# Side-chain replacements in an antibody Fv against Prochlorococcus phosphofructokinase

A lysine set between an aspartate and a tryptophan marks this largely helical site on phosphofructokinase from Prochlorococcus. All structures and binding outcomes here are computed, and none has been tested by experiment.

Target sequence: MKIVHLVISGLFAIMLWWQYPVLASEEIEFKTYMNSWNENIEKASRYLKEAEAEFKRGDELQGCVKQRQAAKYGIKGTESLIKAFEISESTSDLSNIQSGLDKWKELRDFC

Starting Fv: VH: QVQLLESGGKLVKPGGSLRLSCAASGFTFSSYSMIWIRQAPGKGLEWISYIFGSGGRAIYADSLMGRFTISRDNAKNSLYLQMNSLRTEDTAVYYCAREGTNSSGRTFIVFAIDHWGQGTLVTVSS VL: DIVMTQSPLSLPVTPGEPASISCRSSQSFMPYLGRNLLEWYLQKPGQSPQLLIYLVSNRASGVPDRFSGSGSGTDFTLKISRVEAEDAGVYYCMQNDFFPATFGGGTKVEIK

A model of the two together, with the target as the first chain:
């Protein structure tokens, strides 16, 4: 069983892939989904900060535009993370990841 | 203005059942996730249950051991907590709470509890 | 469940002096929004709790700028730069990154 390292850029998350053992035959697919998660959550975080700035400035229309953009990438990234955890058979974590997906969808649909 | 008004708290014997209600007004109820939080006399806050605004999914603290059921009626702007097999340790003030998604007015409240009811007291005693 | 440990449990403070409250999580967790859903609540005597800080460091509407939050990973801090009499009460941190959400045990701030 081979453990794949992912270094998540930014200050908000470090995910140690070596805690999620993956069969060697599935390593490339798992890494692809984890990279998709990392890329999309970074975009989601940037748009969420932009939404925050727009709301604090009193611009609700732009706040909602940025919030929907953040949620778009949050959903896409979290769906990738669900796929990665299905490959690694880490089922105890899937319930919480699914709840995170639902929070992103609420954020999208609010606006 | 946002209002959350709990009701149904009373004295109940151990093993009994009780249903709490929370009447919501001043916002689009179906757009917000809702939470029950309790506080035993002289003790801290305990998050106990959560229900998504879109309906259907509910989440519970492990300490409830399947004895409580959260539900909502979006047509009536109402949140409910059905409590069964009550024990003395369930004695608490029960708060209805709203999880924020965002807000106007130069604040950005995301998934924090932005409004609390005044609470309703449940006493479980022989 | 993630355990949130607050310190100190009781904090007597002279008016005008700073106060600092610590909150530590039992484990690091993945921030689904790219930021920790870490909140601070104040419960004044005889009142329902009220939101002070959300997303680690954002002040809720109407919260004075003497309140500030910071932290990352497992360690978070609420600071009051100059405590006033109206700041008395019990302060709670809460993590909302991982279901079930969990509160810290509380820090009672008393004005001497």
């Amino acid at each position: 069983m081979k453990i794949v390292h992912l270094v998540i850029s930014g200050l908000f998350a470090i995910m140690l892939w070596w805690q999620y053992p993956v069969l060697a035959s599935e390593e490339i697919e798992f890494k692809t989904y984890m990279n998709s998660w990392n890329e999309n959550i970074e975009k989601a975080s940037r748009y969420l900060k932009e939404a925050e700035a727009e709301f604090k400035r009193g611009d609700e229309l732009q706040g909602c535009v940025k919030q929907r953009q953040a949620a778009k990438y949050g959903i896409k990234g979290t769906e990738s993370l669900i796929k990665a955890f299905e490959i690694s058979e880490s089922t105890s974590d899937l319930s919480n990841i699914q709840s995170g997906l639902d929070k992103w969808k609420e954020l999208r649909d609010f606006c | 203005q946002v209002q959350l008004l709990e009701s149904g708290g009373k004295l109940v014997k151990p093993g009994g059942s009780l249903r709490l209600s929370c009447a919501a007004s001043g916002f689009t109820f179906s757009s917000y996730s809702m939470i029950w939080i309790r506080q035993a006399p002289g003790k801290g806050l305990e998050w106990i249950s959560y229900i998504f605004g879109s309906g259907g999914r509910a989440i519970y603290a492990d300490s409830l051991m399947g004895r409580f059921t959260i539900s909502r009626d979006n047509a009536k702007n109402s949140l409910y907590l059905q409590m069964n097999s009550l024990r003395t340790e369930d004695t608490a003030v029960y708060y209805c709470a709203r999880e924020g998604t965002n807000s106007s007015g130069r604040t950005f409240i995301v998934f924090a509890i932005d409004h609390w009811g005044q609470g309703t007291l449940v006493t479980v005693s022989s | 469940d993630i355990v949130m440990t607050q310190s100190p449990l009781s904090l007597p403070v002279t008016p005008g002096e700073p106060a600092s409250i610590s909150c530590r999580s039992s484990q690091s967790f993945m921030p689904y929004l790219g930021r920790n859903l870490l909140e601070w609540y104040l419960q004044k005597p005889g009142q329902s709790p009220q939101l002070l800080i959300y997303l680690v460091s954002n002040r809720a509407s109407g919260v004075p700028d003497r309140f500030s939050g910071s932290g990352s990973g497992t360690d978070f801090t609420l600071k009051i730069s100059r405590v006033e009499a109206e700041d008395a009460g019990v302060y709670y941190c809460m993590q909302n990154d991982f279901f079930p959400a969990t509160f810290g045990g509380g820090t009672k701030v008393e004005i001497k």

Numbering runs sequentially along each chain and follows no antibody scheme. Binder residues carry VH or VL, and all others belong to the target. Each variant is built on, and compared with, the best design so far.

Variant 1. Replacing VH phenylalanine 52 with leucine, VH serine 54 with tyrosine and VL tyrosine 32 with phenylalanine is predicted to weaken binding greatly. Beforehand, VH Phe52 rests against target Asp102 and Lys103, VH Ser54 grazes Glu106, and VL Tyr32 lies on Gly100 with a backbone hydrogen bond to Trp104. The variant has no reliable placement, so the loss cannot be traced to one replacement.

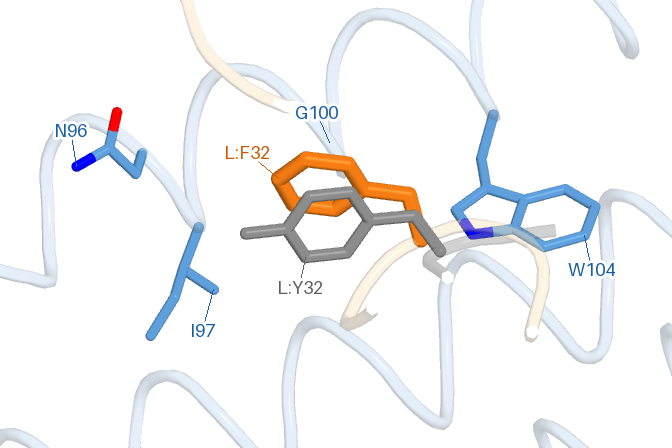
VL tyrosine 32 to phenylalanine near target Asn96, Ile97, Gly100 and Trp104, with old side chains gray, new ones orange and target residues blue. Dashes in these pictures mark polar contacts in a single prediction; the text goes by what most predictions agree on, which may be fewer bonds.

Variant 2. With VH tyrosine 50 to tryptophan, VH phenylalanine 108 to alanine and VL leucine 33 to proline, computed binding goes down sharply. VH Tyr50 only brushes the target, but VH Phe108 covers Leu48, Ala51, Glu52 and Phe55, and VL Leu33 meets Leu48 and Trp104. No dependable complex emerges. Removing nonpolar surface while constraining CDR-L1 with proline may be too much at once.

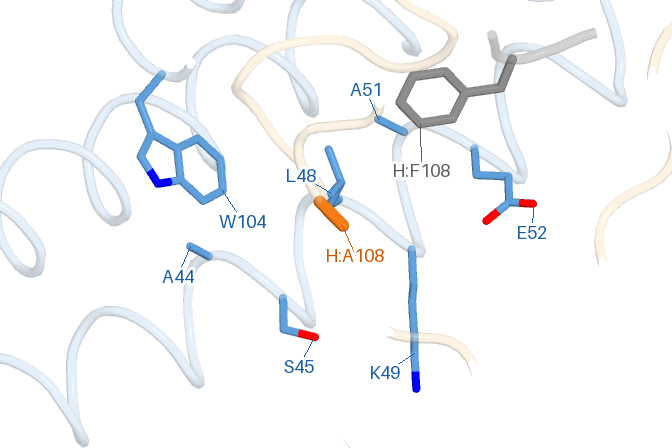
VH phenylalanine 108 to alanine, overlaid on the earlier pose, near target Leu48, Ala51 and Glu52.

Variant 3. VL alanine 101 to tyrosine increases predicted affinity. The alanine in CDR-L3 has no lasting contact, whereas the tyrosine hydrogen-bonds to target Lys103, probably because its ring carries a hydroxyl within reach of the amine. VH Tyr50 also settles against Lys103, and VL Met30 against Leu16. This becomes the best design so far.

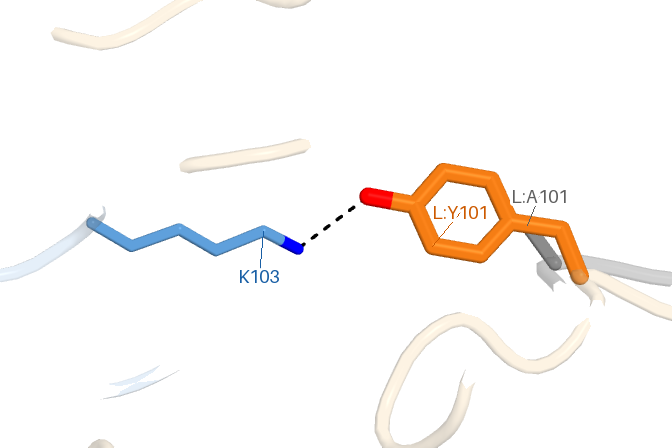
VL alanine 101 to tyrosine beside target Lys103.

Variant 4. VH asparagine 102 to isoleucine is disfavored by the calculation. The CDR-H3 asparagine sits against target Phe55, Gln67 and Phe110 and hydrogen-bonds to Gln67. Isoleucine cannot make that side-chain bond and keeps no stable contact. The Fv shifts, gaining contacts at Glu60 and Phe110 but losing others at Lys103, Phe55 and Lys56. The amide seems to help hold this arrangement.

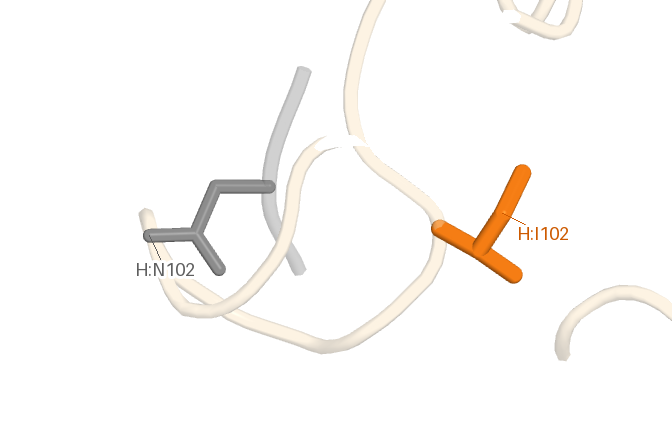
VH asparagine 102 to isoleucine, with the old binder overlaid on the new pose and no target residue near enough to draw.

Variant 5. For VL methionine 30 to aspartate, the predicted effect is strongly negative. This CDR-L1 methionine nestles among target Leu16, Trp18 and Trp37, and with aspartate the Fv cannot be placed with confidence. A short, charged side chain would be costly to bury among these nonpolar groups, which likely explains the loss.

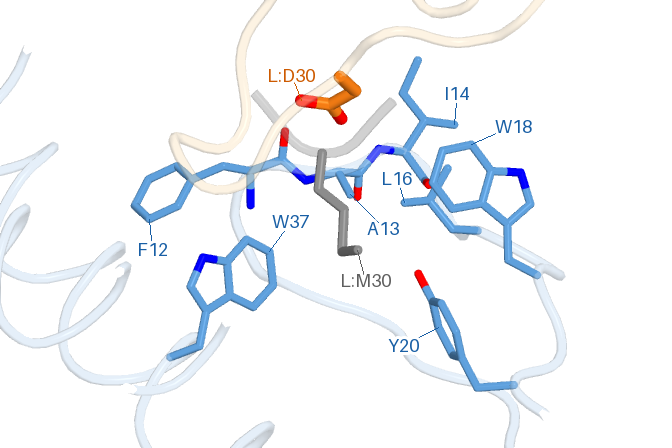
VL methionine 30 to aspartate, overlaid on the earlier pose, near target Leu16, Trp18 and Trp37.

Variant 6. Combining VH serine 33 to aspartate, VH arginine 106 to asparagine and VH phenylalanine 108 to arginine decreases predicted affinity steeply. Originally VH Ser33 hydrogen-bonds to target Glu106, VH Arg106 bonds to the Lys56 backbone, and VH Phe108 leans on Ala51, Glu52 and Phe55. The new pose is too uncertain to read. Aspartate could repel Glu106, though this is not tested alone.

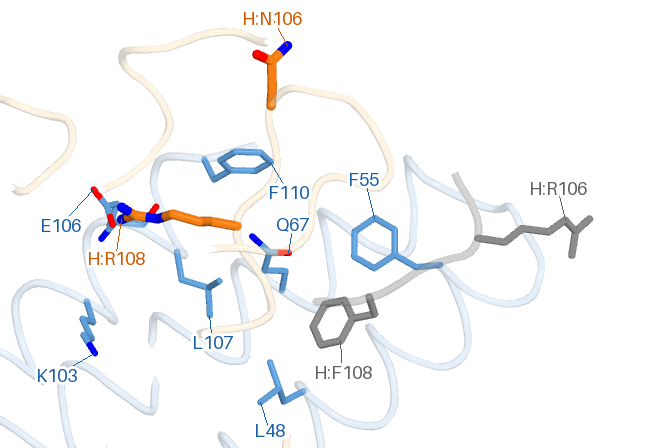
VH phenylalanine 108 to arginine and VH arginine 106 to asparagine, overlaid on the earlier pose, near target Phe55, Gln67 and Phe110.

Variant 7. The calculation strongly disfavors VH phenylalanine 52 to lysine, VH threonine 101 to glutamate and VH phenylalanine 108 to histidine together. VH Phe52 had lain along target Ser99, Asp102 and Lys103, VH Thr101 against Glu106, and VH Phe108 against Ala51, Glu52 and Phe55. No trustworthy pose results. The new lysine and glutamate would each approach a like charge, a plausible source of trouble.

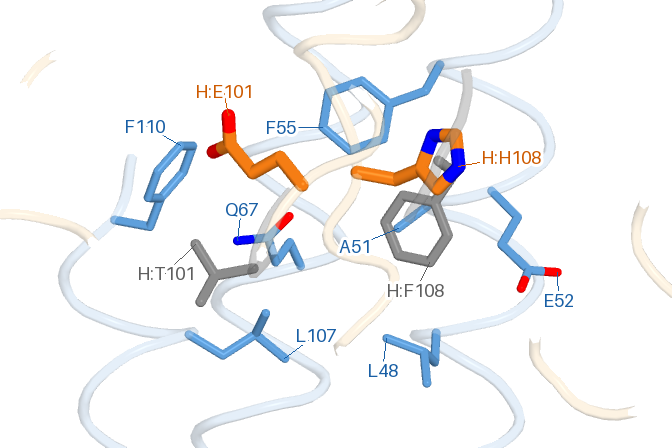
VH phenylalanine 108 to histidine and VH threonine 101 to glutamate, overlaid on the earlier pose, near target Glu52, Phe55 and Phe110.

Variant 8. VL leucine 33 to phenylalanine, VL asparagine 36 to leucine and VL phenylalanine 98 to asparagine are together predicted to strengthen binding. Where the leucine reached only target Trp104, VL Phe33 spans Gly100, Lys103 and Trp104. Glycine's lack of a side chain may leave room for the flat ring. VL position 36 remains out of steady contact, and VL position 98 loosens its contact with Asn96. All three are carried forward, with the credit unresolved.

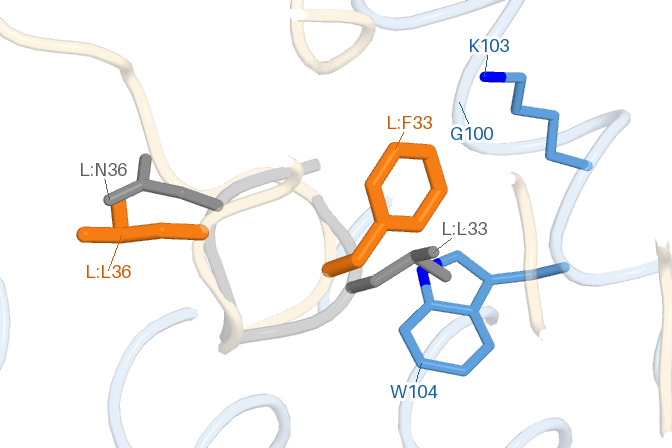
VL leucine 33 to phenylalanine and VL asparagine 36 to leucine near target Gly100, Lys103 and Trp104.

Variant 9. With VH phenylalanine 52 to tyrosine, VH arginine 106 to serine and VL tyrosine 54 to asparagine, predicted affinity decreases greatly. VH Phe52 had contacted target Ser99, Asp102 and Lys103, VH Arg106 had bonded to the Lys56 backbone, and the framework VL Tyr54 had skimmed Glu52. Serine may be too short to keep that bond, but without a credible pose the cause stays open.

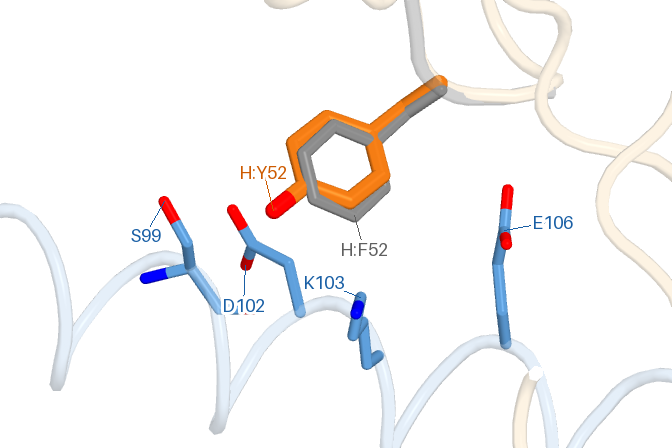
VH phenylalanine 52 to tyrosine, overlaid on the earlier pose, near target Ser99, Asp102, Lys103 and Glu106.

Variant 10. Pairing VH isoleucine 109 to leucine with VL tyrosine 32 to leucine sends computed binding up. VH Leu109 reaches target Leu48 and Leu107, where isoleucine had no steady partner. VL Leu32 keeps Ile97, trades Leu81 for Asn96 and makes a backbone hydrogen bond to Trp104. VL Met30 also gains Ile97. Better nonpolar fit apparently outweighs lost CDR-H3 contacts with Ala51, Lys56 and Glu60, and both replacements stay.

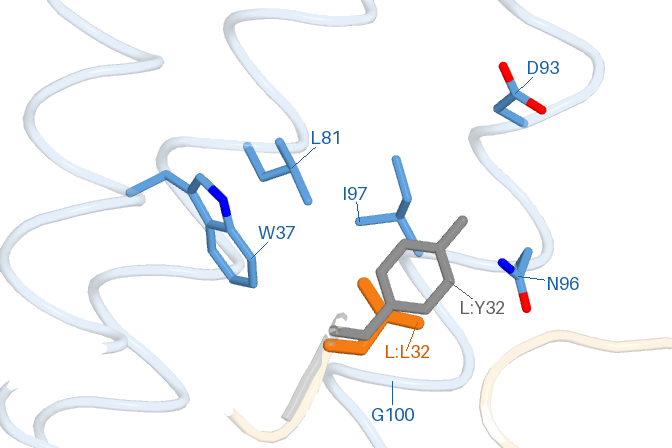
VL tyrosine 32 to leucine near target Leu81, Asn96 and Ile97.

Variant 11. For VH phenylalanine 108 to alanine, VH valine 110 to isoleucine and VL phenylalanine 99 to asparagine, the predicted effect is positive. VL Asn99 keeps the backbone bond to target Asn96 and hydrogen-bonds to Ser99, a polar partner the ring merely touched. VH Phe108 by now contacted only Glu52, which may be why alanine is tolerated in this combination. VH position 110 has no stable contact either way. The Fv shifts, bringing VH Ile59 onto Ser99 and drawing VH Tyr32 and VH Thr101 off Phe110. All three replacements are kept.

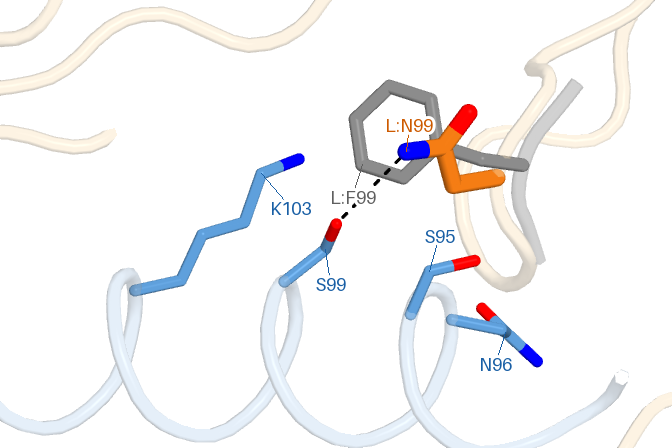
VL phenylalanine 99 to asparagine near target Asn96, Ser99 and Lys103.

Variant 12. VH phenylalanine 52 to tyrosine with VH serine 104 to asparagine is predicted to weaken binding. Either ring lies against target Asp102, Lys103 and Glu106, and either residue at VH position 104 just brushes Glu60. These unchanged contacts do not explain the decline.

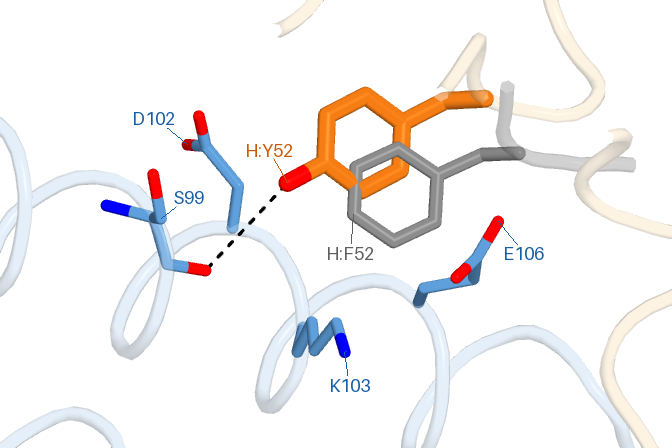
VH phenylalanine 52 to tyrosine beside target Asp102, Lys103 and Glu106.

Variant 13. After VH phenylalanine 52 to histidine, VH arginine 57 to asparagine and VH serine 103 to glutamate, computed binding goes down a long way. VH His52 keeps target Asp102 but loses Lys103 and Glu106. VH Asn57 only grazes Asp102, against which arginine had rested, and VH Glu103 gives up the serine's contact with Phe110. Thinner packing and an added negative charge may both contribute.

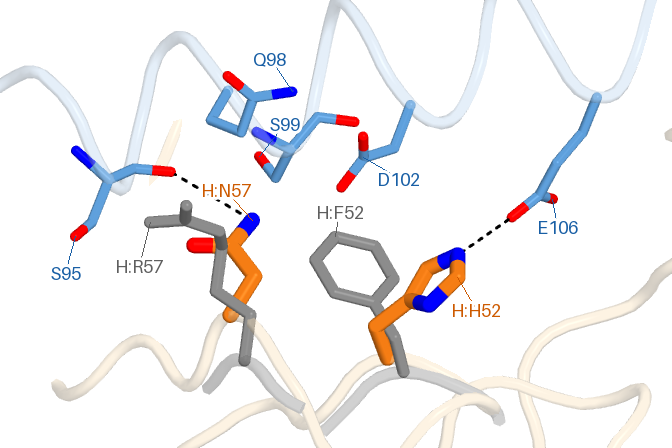
VH phenylalanine 52 to histidine and VH arginine 57 to asparagine, with the old binder overlaid on the new pose, near target Ser99, Asp102 and Glu106.

Variant 14. VL leucine 32 to tyrosine, VL phenylalanine 33 to leucine and VL tyrosine 101 to alanine, all returns to starting residues, are heavily disfavored by the calculation. VL Tyr32 regains target Leu81 but lacks the backbone bond to Trp104, VL Leu33 misses Gly100, and VL Ala101 loses the tyrosine's light contact with Ser99 and Lys103. The pose shifts, leaving VH Glu99 near the like-charged Glu106. These VL positions seem to matter as a group.

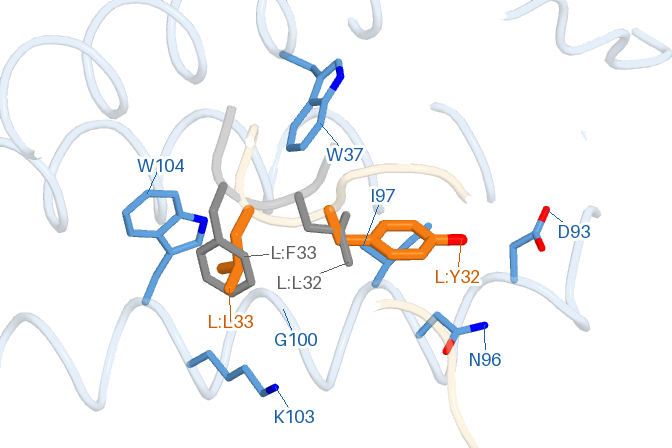
VL leucine 32 to tyrosine and VL phenylalanine 33 to leucine near target Ile97, Gly100 and Trp104.

Variant 15. VL asparagine 96 to arginine decreases predicted affinity. The neutral CDR-L3 asparagine only skirts target Lys103, while arginine brings a positive charge close to it. Repulsion is the likely cost, and a new contact between VH Thr107 and Phe55 does not offset it.

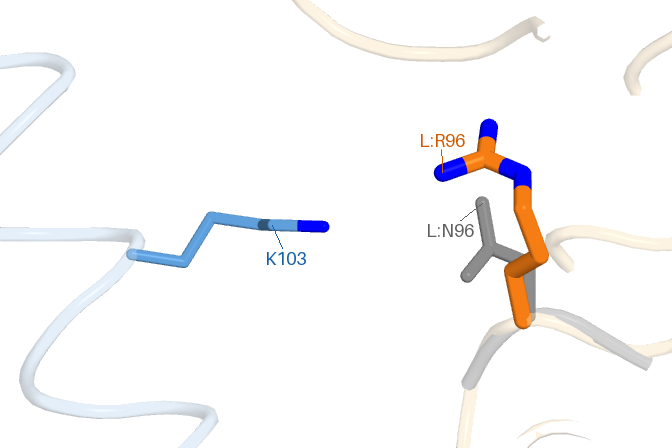
VL asparagine 96 to arginine beside target Lys103.

The best design overall is variant 11, which includes the replacements from variants 3, 8 and 10. Its predicted binding is far stronger than that of the start, and its interface is modelled with confidence.

Final Fv: VH: QVQLLESGGKLVKPGGSLRLSCAASGFTFSSYSMIWIRQAPGKGLEWISYIFGSGGRAIYADSLMGRFTISRDNAKNSLYLQMNSLRTEDTAVYYCAREGTNSSGRTALIFAIDHWGQGTLVTVSS VL: DIVMTQSPLSLPVTPGEPASISCRSSQSFMPLFGRLLLEWYLQKPGQSPQLLIYLVSNRASGVPDRFSGSGSGTDFTLKISRVEAEDAGVYYCMQNDNNPYTFGGGTKVEIK

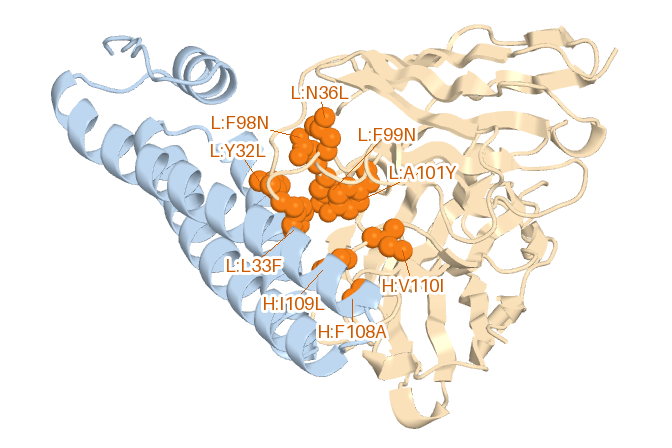
The final complex, with the target pale blue, the binder pale orange and side chains that differ from the start as orange spheres.

The predictions favor a binder that surrounds target Lys103 with aromatic side chains at VH positions 50 and 52 and VL position 33, plus a salt bridge from VH Glu99. Tyrosine is favored over alanine at nearby VL position 101, although its final contact is light. Every variant replacing VH Phe52 fares worse, but each includes other replacements.

Nonpolar patches call for nonpolar partners: VL Met30 on target Leu81, Phe85 and Ile97, VL Leu32 on Ile97, VL Phe33 on Gly100 and Trp104, and VH Phe111 on Leu107. Polar groups find matches in VL Asn99, bonded to target Asn96 and Ser99, and VL Arg35, paired with Glu52.

The calculations argue most directly against a positive charge at VL position 96, an acidic residue at VL position 30, and isoleucine in place of VH Asn102. More tentatively, they discourage new acidic side chains facing target Glu106.